# Side-chain changes in a nanobody against a TetR family regulator

The target was a TetR family transcriptional regulator from the Terrabacteria group, and the starting design was a 115-residue nanobody. Nothing here was measured: every structure and outcome came from a computational prediction.

Target sequence: MTRTRDDDRRERLSAATWTVLARDGVSGLTLRAVAAEAGCTTGLVLHAFADKRALLLHARELLHSRGTSHADALDDGTRGPADVLRLFLLRSVDAGPGEDDGTDRNEDARVWLGFLAASLSDPVLAERHRQGNHAFLGRCAALIGRALPELGERECEERALALSATVEGLNTLSTADPDRYDRRVRRSAVDGAIRTALAPRP

Starting nanobody: EVQLVESGGGLVQAGESLRLSCAASGSLTNVISMGWYRQPPGKQREGVAAITSGDETNYAESVKGRFAISKANAKNTVYLQMNSLRPEDTAVYYCKVVKLFRSYWGQGTQVTVSS

Co-folded model of the target and the binder:
Amino acid sequence: MTRTRDDDRRERLSAATWTVLARDGVSGLTLRAVAAEAGCTTGLVLHAFADKRALLLHARELLHSRGTSHADALDDGTRGPADVLRLFLLRSVDAGPGEDDGTDRNEDARVWLGFLAASLSDPVLAERHRQGNHAFLGRCAALIGRALPELGERECEERALALSATVEGLNTLSTADPDRYDRRVRRSAVDGAIRTALAPRP
Amino acid sequence: EVQLVESGGGLVQAGESLRLSCAASGSLTNVISMGWYRQPPGKQREGVAAITSGDETNYAESVKGRFAISKANAKNTVYLQMNSLRPEDTAVYYCKVVKLFRSYWGQGTQVTVSS
Repeated sequence: MTRTRDDDRRERLSAATWTVLARDGVSGLTLRAVAAEAGCTTGLVLHAFADKRALLLHARELLHSRGTSHADALDDGTRGPADVLRLFLLRSVDAGPGEDDGTDRNEDARVWLGFLAASLSDPVLAERHRQGNHAFLGRCAALIGRALPELGERECEERALALSATVEGLNTLSTADPDRYDRRVRRSAVDGAIRTALAPRP
Repeated sequence: EVQLVESGGGLVQAGESLRLSCAASGSLTNVISMGWYRQPPGKQREGVAAITSGDETNYAESVKGRFAISKANAKNTVYLQMNSLRPEDTAVYYCKVVKLFRSYWGQGTQVTVSS
């Protein structure tokens, strides 16, 4: 009843928040813009988010939740862990097979970089951004451990760090220079990094 | 908020067929995929079949060729047709819906295949 209506409103506001974020970046994310996108008053948005900081923290959580949802869709039990890792990382650099339709926006990378930049002057945002990055690292480490069960926790984390750094570097480079670091180049770089990360113990 | 209700489970003989249904209520905007998982007795839950919003299907190797996933968007329902059932298919079967920002699980339905 009332809870269902509140859940529907929150879902609409989250979708609108993501749309504004993807379109206008972190700097363009305002309560007014979200209200306009959701087709509601700014008063309704203020009821859900007390101020711009609350909205920004929610938006960073949406980036995390979006990544988690796509990873969950890939890790559906029909694929082995190495395949899940590959598809997850390819999606993370906007080089997945199902996205090769000529639309090369790298939306999540642009949003992620926007939060990185905002976090340099906002310690509360910085903490939320770090938490999301740690979760990404943790997922990579868990998939490596499933693919190579002989590895200890520390080595899984070290290999996951190298993969995470590769993804972050590619997203930074390609956002600034998309013609040089196109989808094919990004895919090739990720595949190379995965081969190293899943190499047997020396 | 999405609520999922499975139906169609039961006791059958090896070689027979069953059709599971998962009726979804609530908002189904931003669905990425829908799927079926199963938990055999004493084992971890495992994926069985999935269908994306674009109708791409994926199957576990153990069920490929025997099971078929489908959906009826007008009824907000996903189906699992299970043919040539084997005793090892015995499990509680769960429906899962993955939306852009979270996932939902059904309560499960028991399928028992006797030899």

Residues are numbered sequentially along each chain, not by an antibody scheme.

The nanobody sat against a mostly helical surface. Its CDR3 loop placed Phe101 among the target's Trp18, Leu62, Ser65 and Arg66, with Leu100 also against Arg66 and Val98 against Ser69. That serine was hydrogen-bonded to the binder's backbone at Lys99, Leu100 and Arg102, while Lys99 formed a salt bridge with target Glu11.

Outside CDR3, the binder's Ile32 lay on target Ser69 and His70, its Tyr37 on Asp76 and its Asn58 on Thr78. Its Glu1 rested against the target's similarly charged Asp7. Each variant was made from, and compared with, the best design so far, called the template.

## 1. Y59F/F101L

Y59F/F101L greatly reduced predicted binding. The binder's Phe101 had rested against target Trp18 and Leu62, whereas Tyr59 in CDR2 only grazed target Thr78. The variant could not be placed reliably. Leucine may have covered the hydrophobic patch less well than a ring, but the effects of the two changes could not be separated.

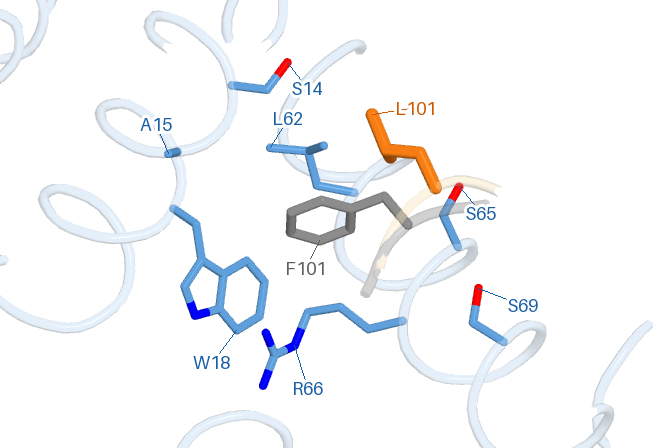
F101L near target Trp18, Leu62, Ser65 and Arg66, with the old side chain gray, the new one orange and target residues blue. These views use one predicted model apiece and draw its polar contacts as dashes; a bond that most other predictions lack is treated as absent in the text.

## 2. Y59I

Y59I underperformed the template in silico. Exchanging the binder's tyrosine for a branched aliphatic side chain left the binding position uncertain. The faint original contact with target Thr78 did not explain the loss.

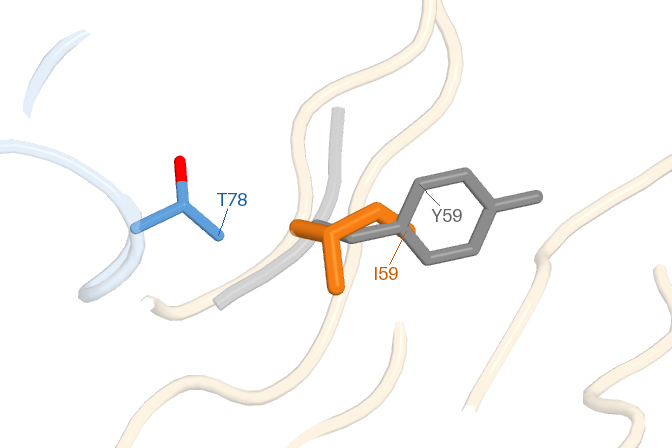
Y59I beside target Thr78.

## 3. I32K/S33P

The I32K/S33P variant was expected to be a much weaker binder. In CDR1, Ile32 had leaned on target Ser69 and His70, and Ser33 had brushed target Ala73. No dependable complex emerged afterwards. A charge at a packing position, a proline constraining the loop, or both could have been responsible.

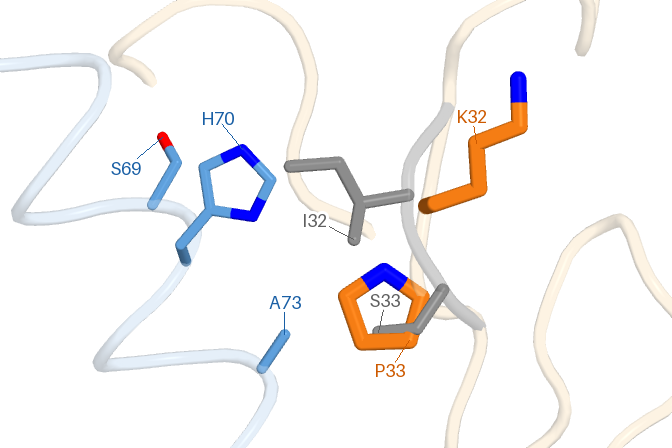
I32K/S33P laid onto the template's pose, with target Ser69, His70 and Ala73.

## 4. R102L

With R102L, predicted binding fell sharply. The binder's Arg102 had bonded to target Ser69 through its backbone, which leucine could in principle also do, yet the variant had no well-defined placement. This suggested that the side chain's charge or polarity mattered in a way the contacts did not reveal.

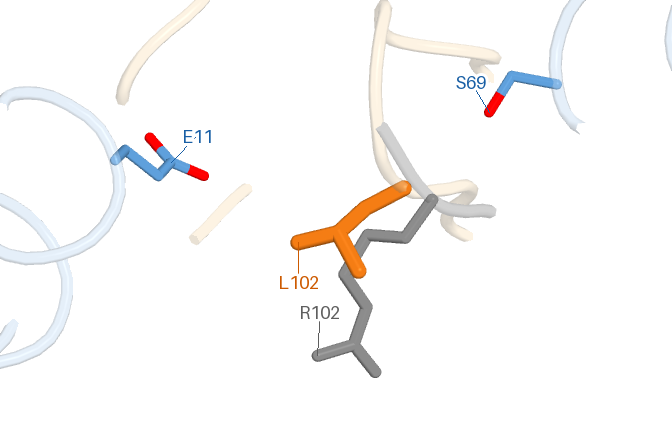
R102L with target Glu11 and Ser69.

## 5. R102S/S103P

R102S/S103P underperformed by a wide margin in silico. The binder's Ser103 had made no lasting target contact, but it adjoined the stretch of CDR3 backbone that held target Ser69. How the variant docked was unclear. Proline may have distorted that stretch, though losing the arginine might have been enough.

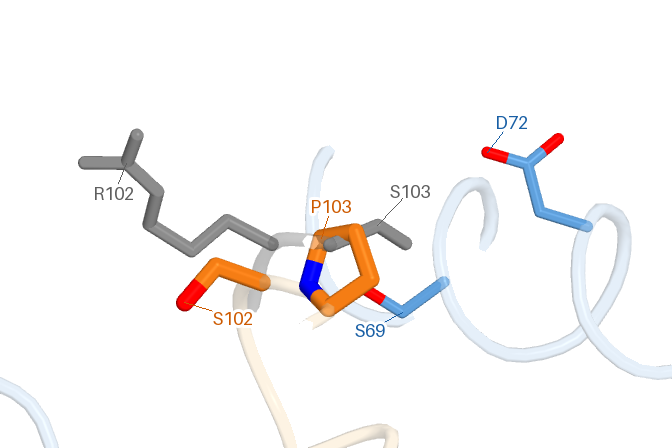
R102S/S103P near target Ser69 and Asp72.

## 6. N30S/F101Q

Predicted binding was greatly reduced by N30S/F101Q. Asn30 in CDR1 had no consistent target partner, while Phe101 had occupied the patch around target Trp18 and Leu62. The variant gave no trustworthy pose. Polar glutamine on that greasy surface seemed the likelier cause, although it was not tested alone.

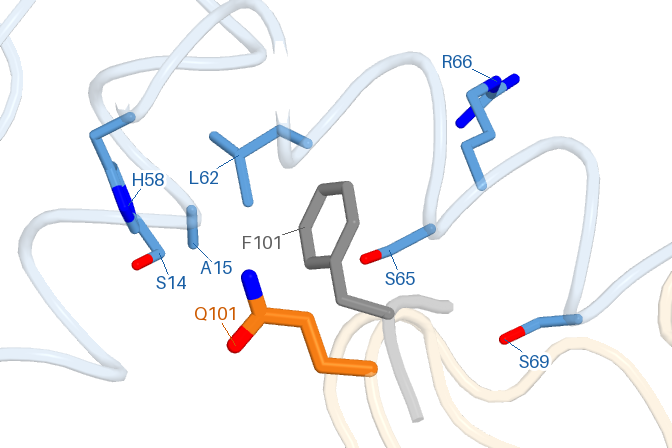
F101Q among target Leu62, Ser65, Arg66 and Ser69.

## 7. I32D/Y59D

I32D/Y59D was expected to make a far weaker binder. The binder's Ile32 had contacted target Ser69 and His70, and its Tyr59 had skimmed Thr78; with aspartates there, the complex was poorly defined. Lost nonpolar surface and added negative charge near an acid-rich site were both plausible reasons. The starting design remained the template.

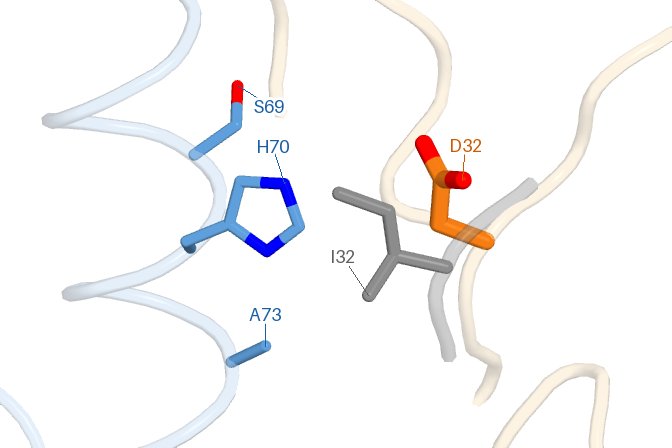
I32D overlaid on the template's pose, beside target Ser69, His70 and Ala73.

## 8. V98I

V98I greatly improved predicted binding. The binder's Val98 had packed only against target Ser69, whereas isoleucine kept that contact and also reached Asp72 and Ala73, a turn further along the helix. Isoleucine retains valine's branching and adds one carbon, which probably filled spare room without disturbing CDR3. This variant became the template.

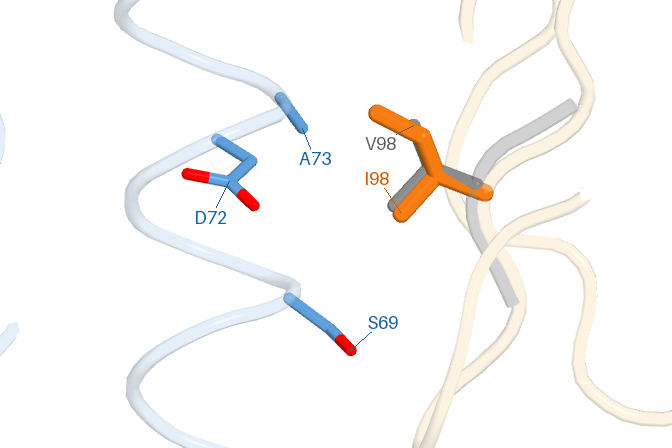
V98I against target Ser69, Asp72 and Ala73.

## 9. Y59H/R102K

Y59H/R102K outperformed the template in silico. In the Ile98 template, the binder's Arg102 had sat close to the like-charged target Arg10. Lys102 lacked that encounter and lightly touched target Ser69. His59 grazed target Thr78 just as tyrosine had, and the binder's Ala50 gained contact with target Asp76.

Lysine may have eased local repulsion while keeping a positive charge, but neither change was isolated. Both were carried forward alongside V98I.

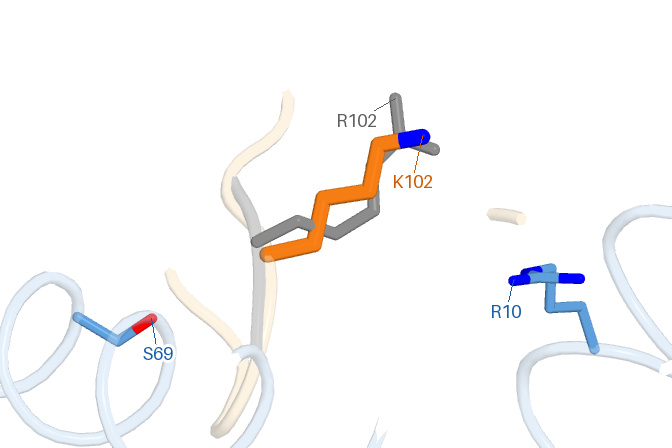
R102K with target Arg10 and Ser69.

## 10. A50F

The A50F variant was expected to be a much weaker binder. In CDR2, phenylalanine kept alanine's contact with target Asp76 and extended to Thr78, while the binder's Glu1 lost a backbone hydrogen bond to target Asp8. The bulky ring may have shifted the whole nanobody, so that extra local contact came at the expense of overall fit.

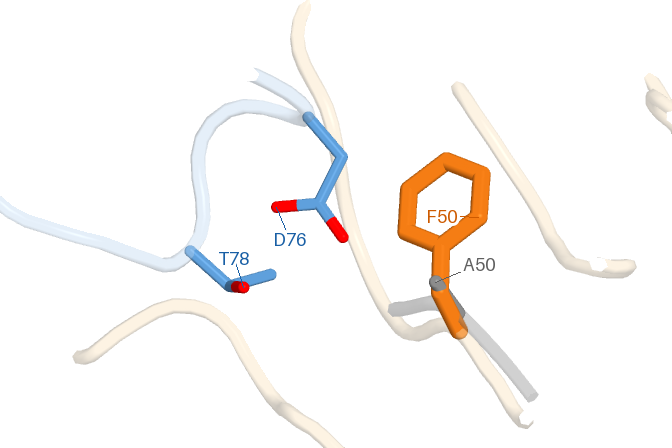
A50F beside target Asp76 and Thr78.

## 11. S27T/L100H

S27T/L100H reduced predicted binding. The binder's His100 kept the backbone hydrogen bond to target Ser69 but lost leucine's packing against Arg66. Thr27 in CDR1 stayed peripheral, brushing target Asp8 as well as Glu11, and binder Ala50 came away from target Asp76. Leucine may have better suited the aliphatic stem of the target's arginine, though S27T could also have contributed.

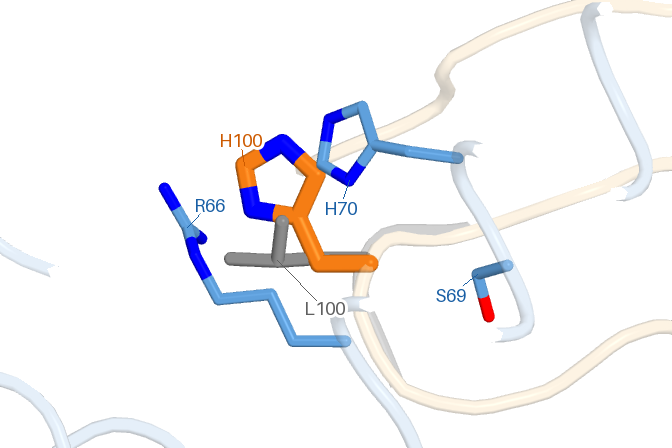
L100H near target Arg66, Ser69 and His70.

## 12. I32L/K102G

In silico, I32L/K102G underperformed the template. The binder's Leu32 met target Ser69 and His70 as isoleucine had, and Gly102 formed a backbone hydrogen bond to that serine, which lysine had only skimmed. Binder Glu1 lost its bond to target Asp8. These contacts gave no clear explanation; greater loop flexibility and the lost positive charge were both possibilities.

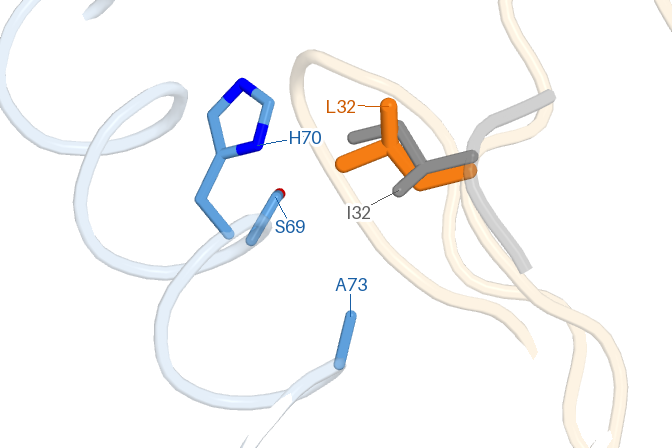
I32L with target Ser69, His70 and Ala73.

## 13. I98Y

With I98Y, predicted binding was greatly reduced. The binder's Ile98 had fitted against target Ser69, Asp72 and Ala73, but the tyrosine variant could not be positioned with confidence. The space that accepted one extra carbon was probably too tight for a phenol ring.

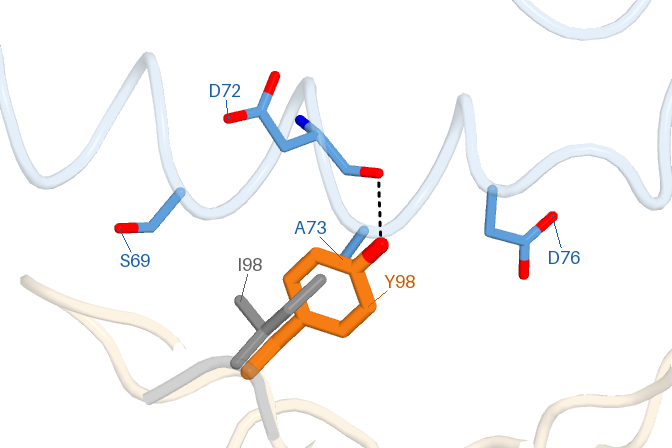
I98Y beside target Ser69, Asp72, Ala73 and Asp76.

## 14. L100P

L100P was expected to give a weaker binder. Proline preserved the backbone hydrogen bond to target Ser69 and exchanged leucine's packing on target Arg66 for a bond between the backbones. Elsewhere, binder Phe101 lost contact with target Ser65, as did binder Ala50 with target Asp76. The new bond apparently did not repay the lost packing.

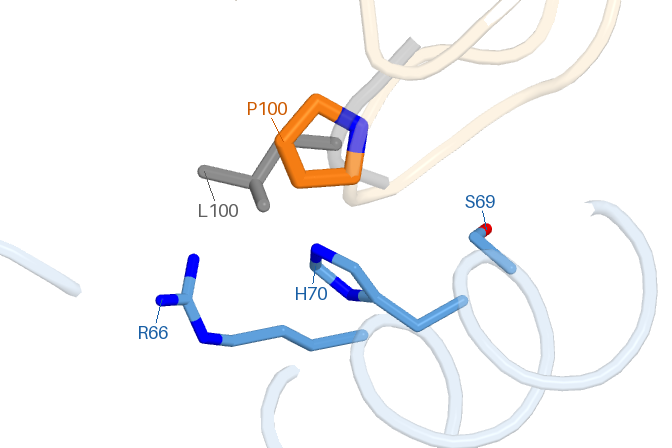
L100P with target Arg66, Ser69 and His70.

## 15. I98F/L100S

I98F/L100S heavily underperformed in silico. The binder's Ile98 and Leu100 had lain along the target helix from Arg66 to Ala73, and replacing them left no reliable arrangement. Crowding at position 98 and lost packing at 100 would both fit earlier variants, but their shares were unknown.

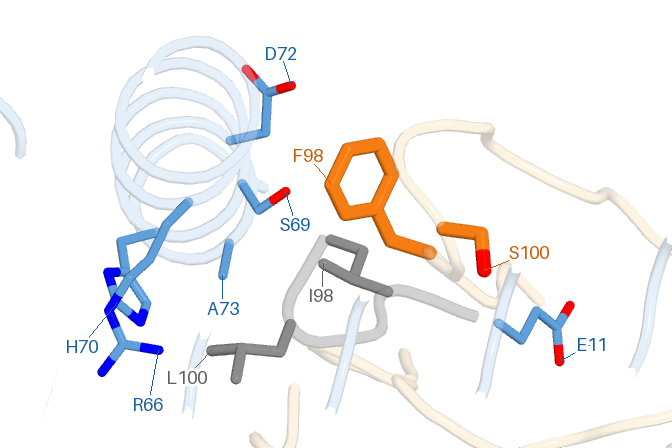
I98F/L100S near target Arg66, Ser69, Asp72 and Ala73.

## 16. N58R

The N58R variant was expected to be a stronger binder. Asn58 in CDR2 had simply rested against target Thr78. Arginine hydrogen-bonded to both the backbone and side chain of that threonine, and packed against it and target Arg79. Its reach and hydrogen-bond donors seemed to suit this loop well enough to outweigh the nearby positive charge of Arg79. N58R joined the template.

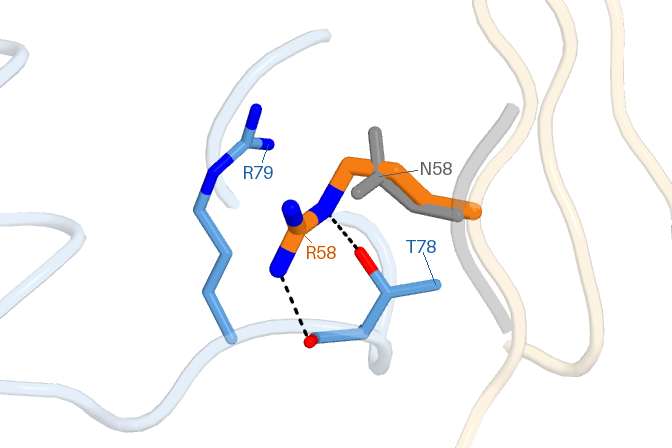
N58R against target Thr78 and Arg79.

## 17. F101V

F101V sharply reduced predicted binding. Where the binder's phenylalanine had nestled against target Trp18, Leu62, Ser65 and Arg66, valine lost Trp18 and made only glancing contact with the others and Ser69. As a lone change, this was the clearest sign that the patch needed a large side chain.

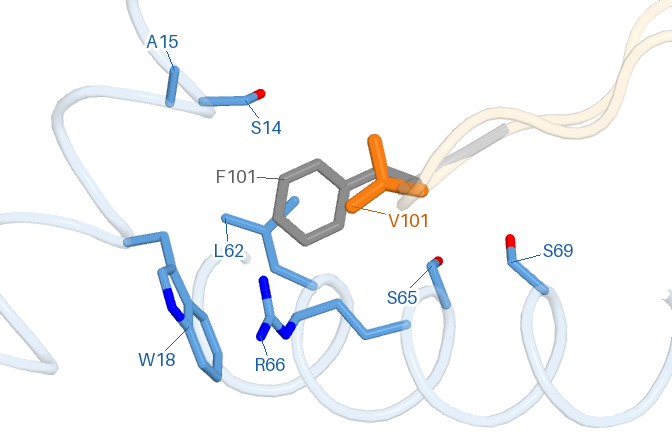
F101V among target Trp18, Leu62, Ser65 and Arg66.

## 18. I98N

I98N underperformed the template in silico. The binder's Asn98 still packed against target Ala73, but no longer against Ser69 or Asp72. Binder Lys102 gained a backbone hydrogen bond to target Ser69, which apparently could not offset the poorer fit of a polar amide.

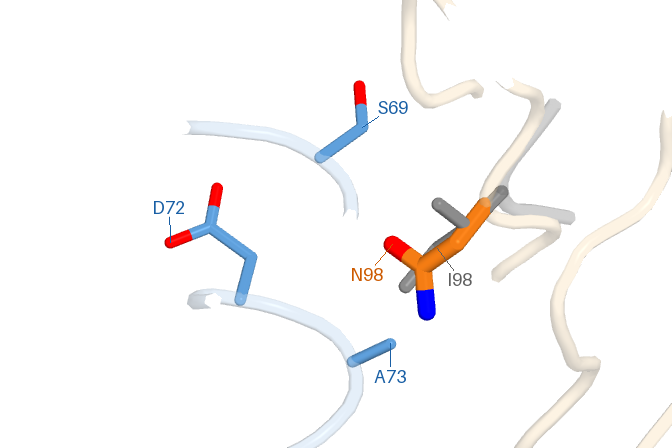
I98N with target Ser69, Asp72 and Ala73.

## The best design and what this target wants

The best design carried N58R/Y59H/V98I/R102K. Its interface was confidently modelled, and it was expected to be a much stronger binder than the starting nanobody.

Final sequence: EVQLVESGGGLVQAGESLRLSCAASGSLTNVISMGWYRQPPGKQREGVAAITSGDETRHAESVKGRFAISKANAKNTVYLQMNSLRPEDTAVYYCKVIKLFKSYWGQGTQVTVSS

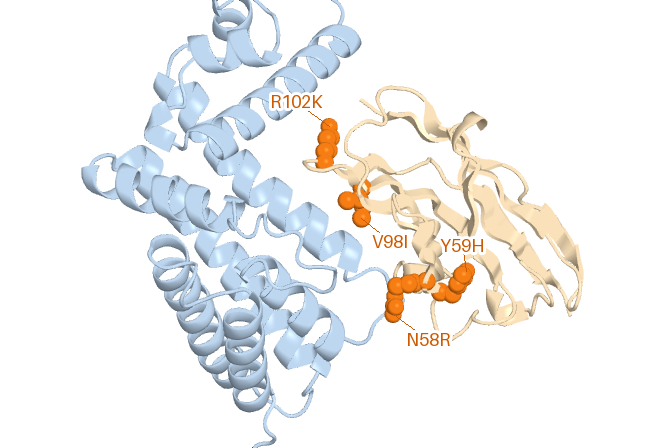
The whole final complex, with the target pale blue, the binder pale orange and side chains that differ from the start as orange spheres.

The predictions favored an interface built on CDR3. They preferred a large aromatic residue at binder position 101, against target Trp18 and Leu62, and leucine at 100, against target Arg66 and His70. At 98 they favored a medium, branched, nonpolar side chain: isoleucine beat smaller valine, polar asparagine and bulky tyrosine. The best design also kept the backbone bonds from Lys99 and Leu100 to target Ser69, and the salt bridge from Lys99 to target Glu11, though position 99 was never varied.

Around that core, the predictions favored arginine at binder position 58, to hydrogen-bond with target Thr78, and a small residue at 50, beside target Asp76. Binder Ile32 and Tyr37 supplied further packing, while His59 and Lys102 were supported only as a pair.

The changes to avoid, by these predictions, were rings at binder positions 50 or 98, a smaller side chain at 101, proline at 100, isoleucine at 59 and leucine at 102. Charges at 32 and prolines at 33 or 103 also fared poorly, but were seen only alongside other changes.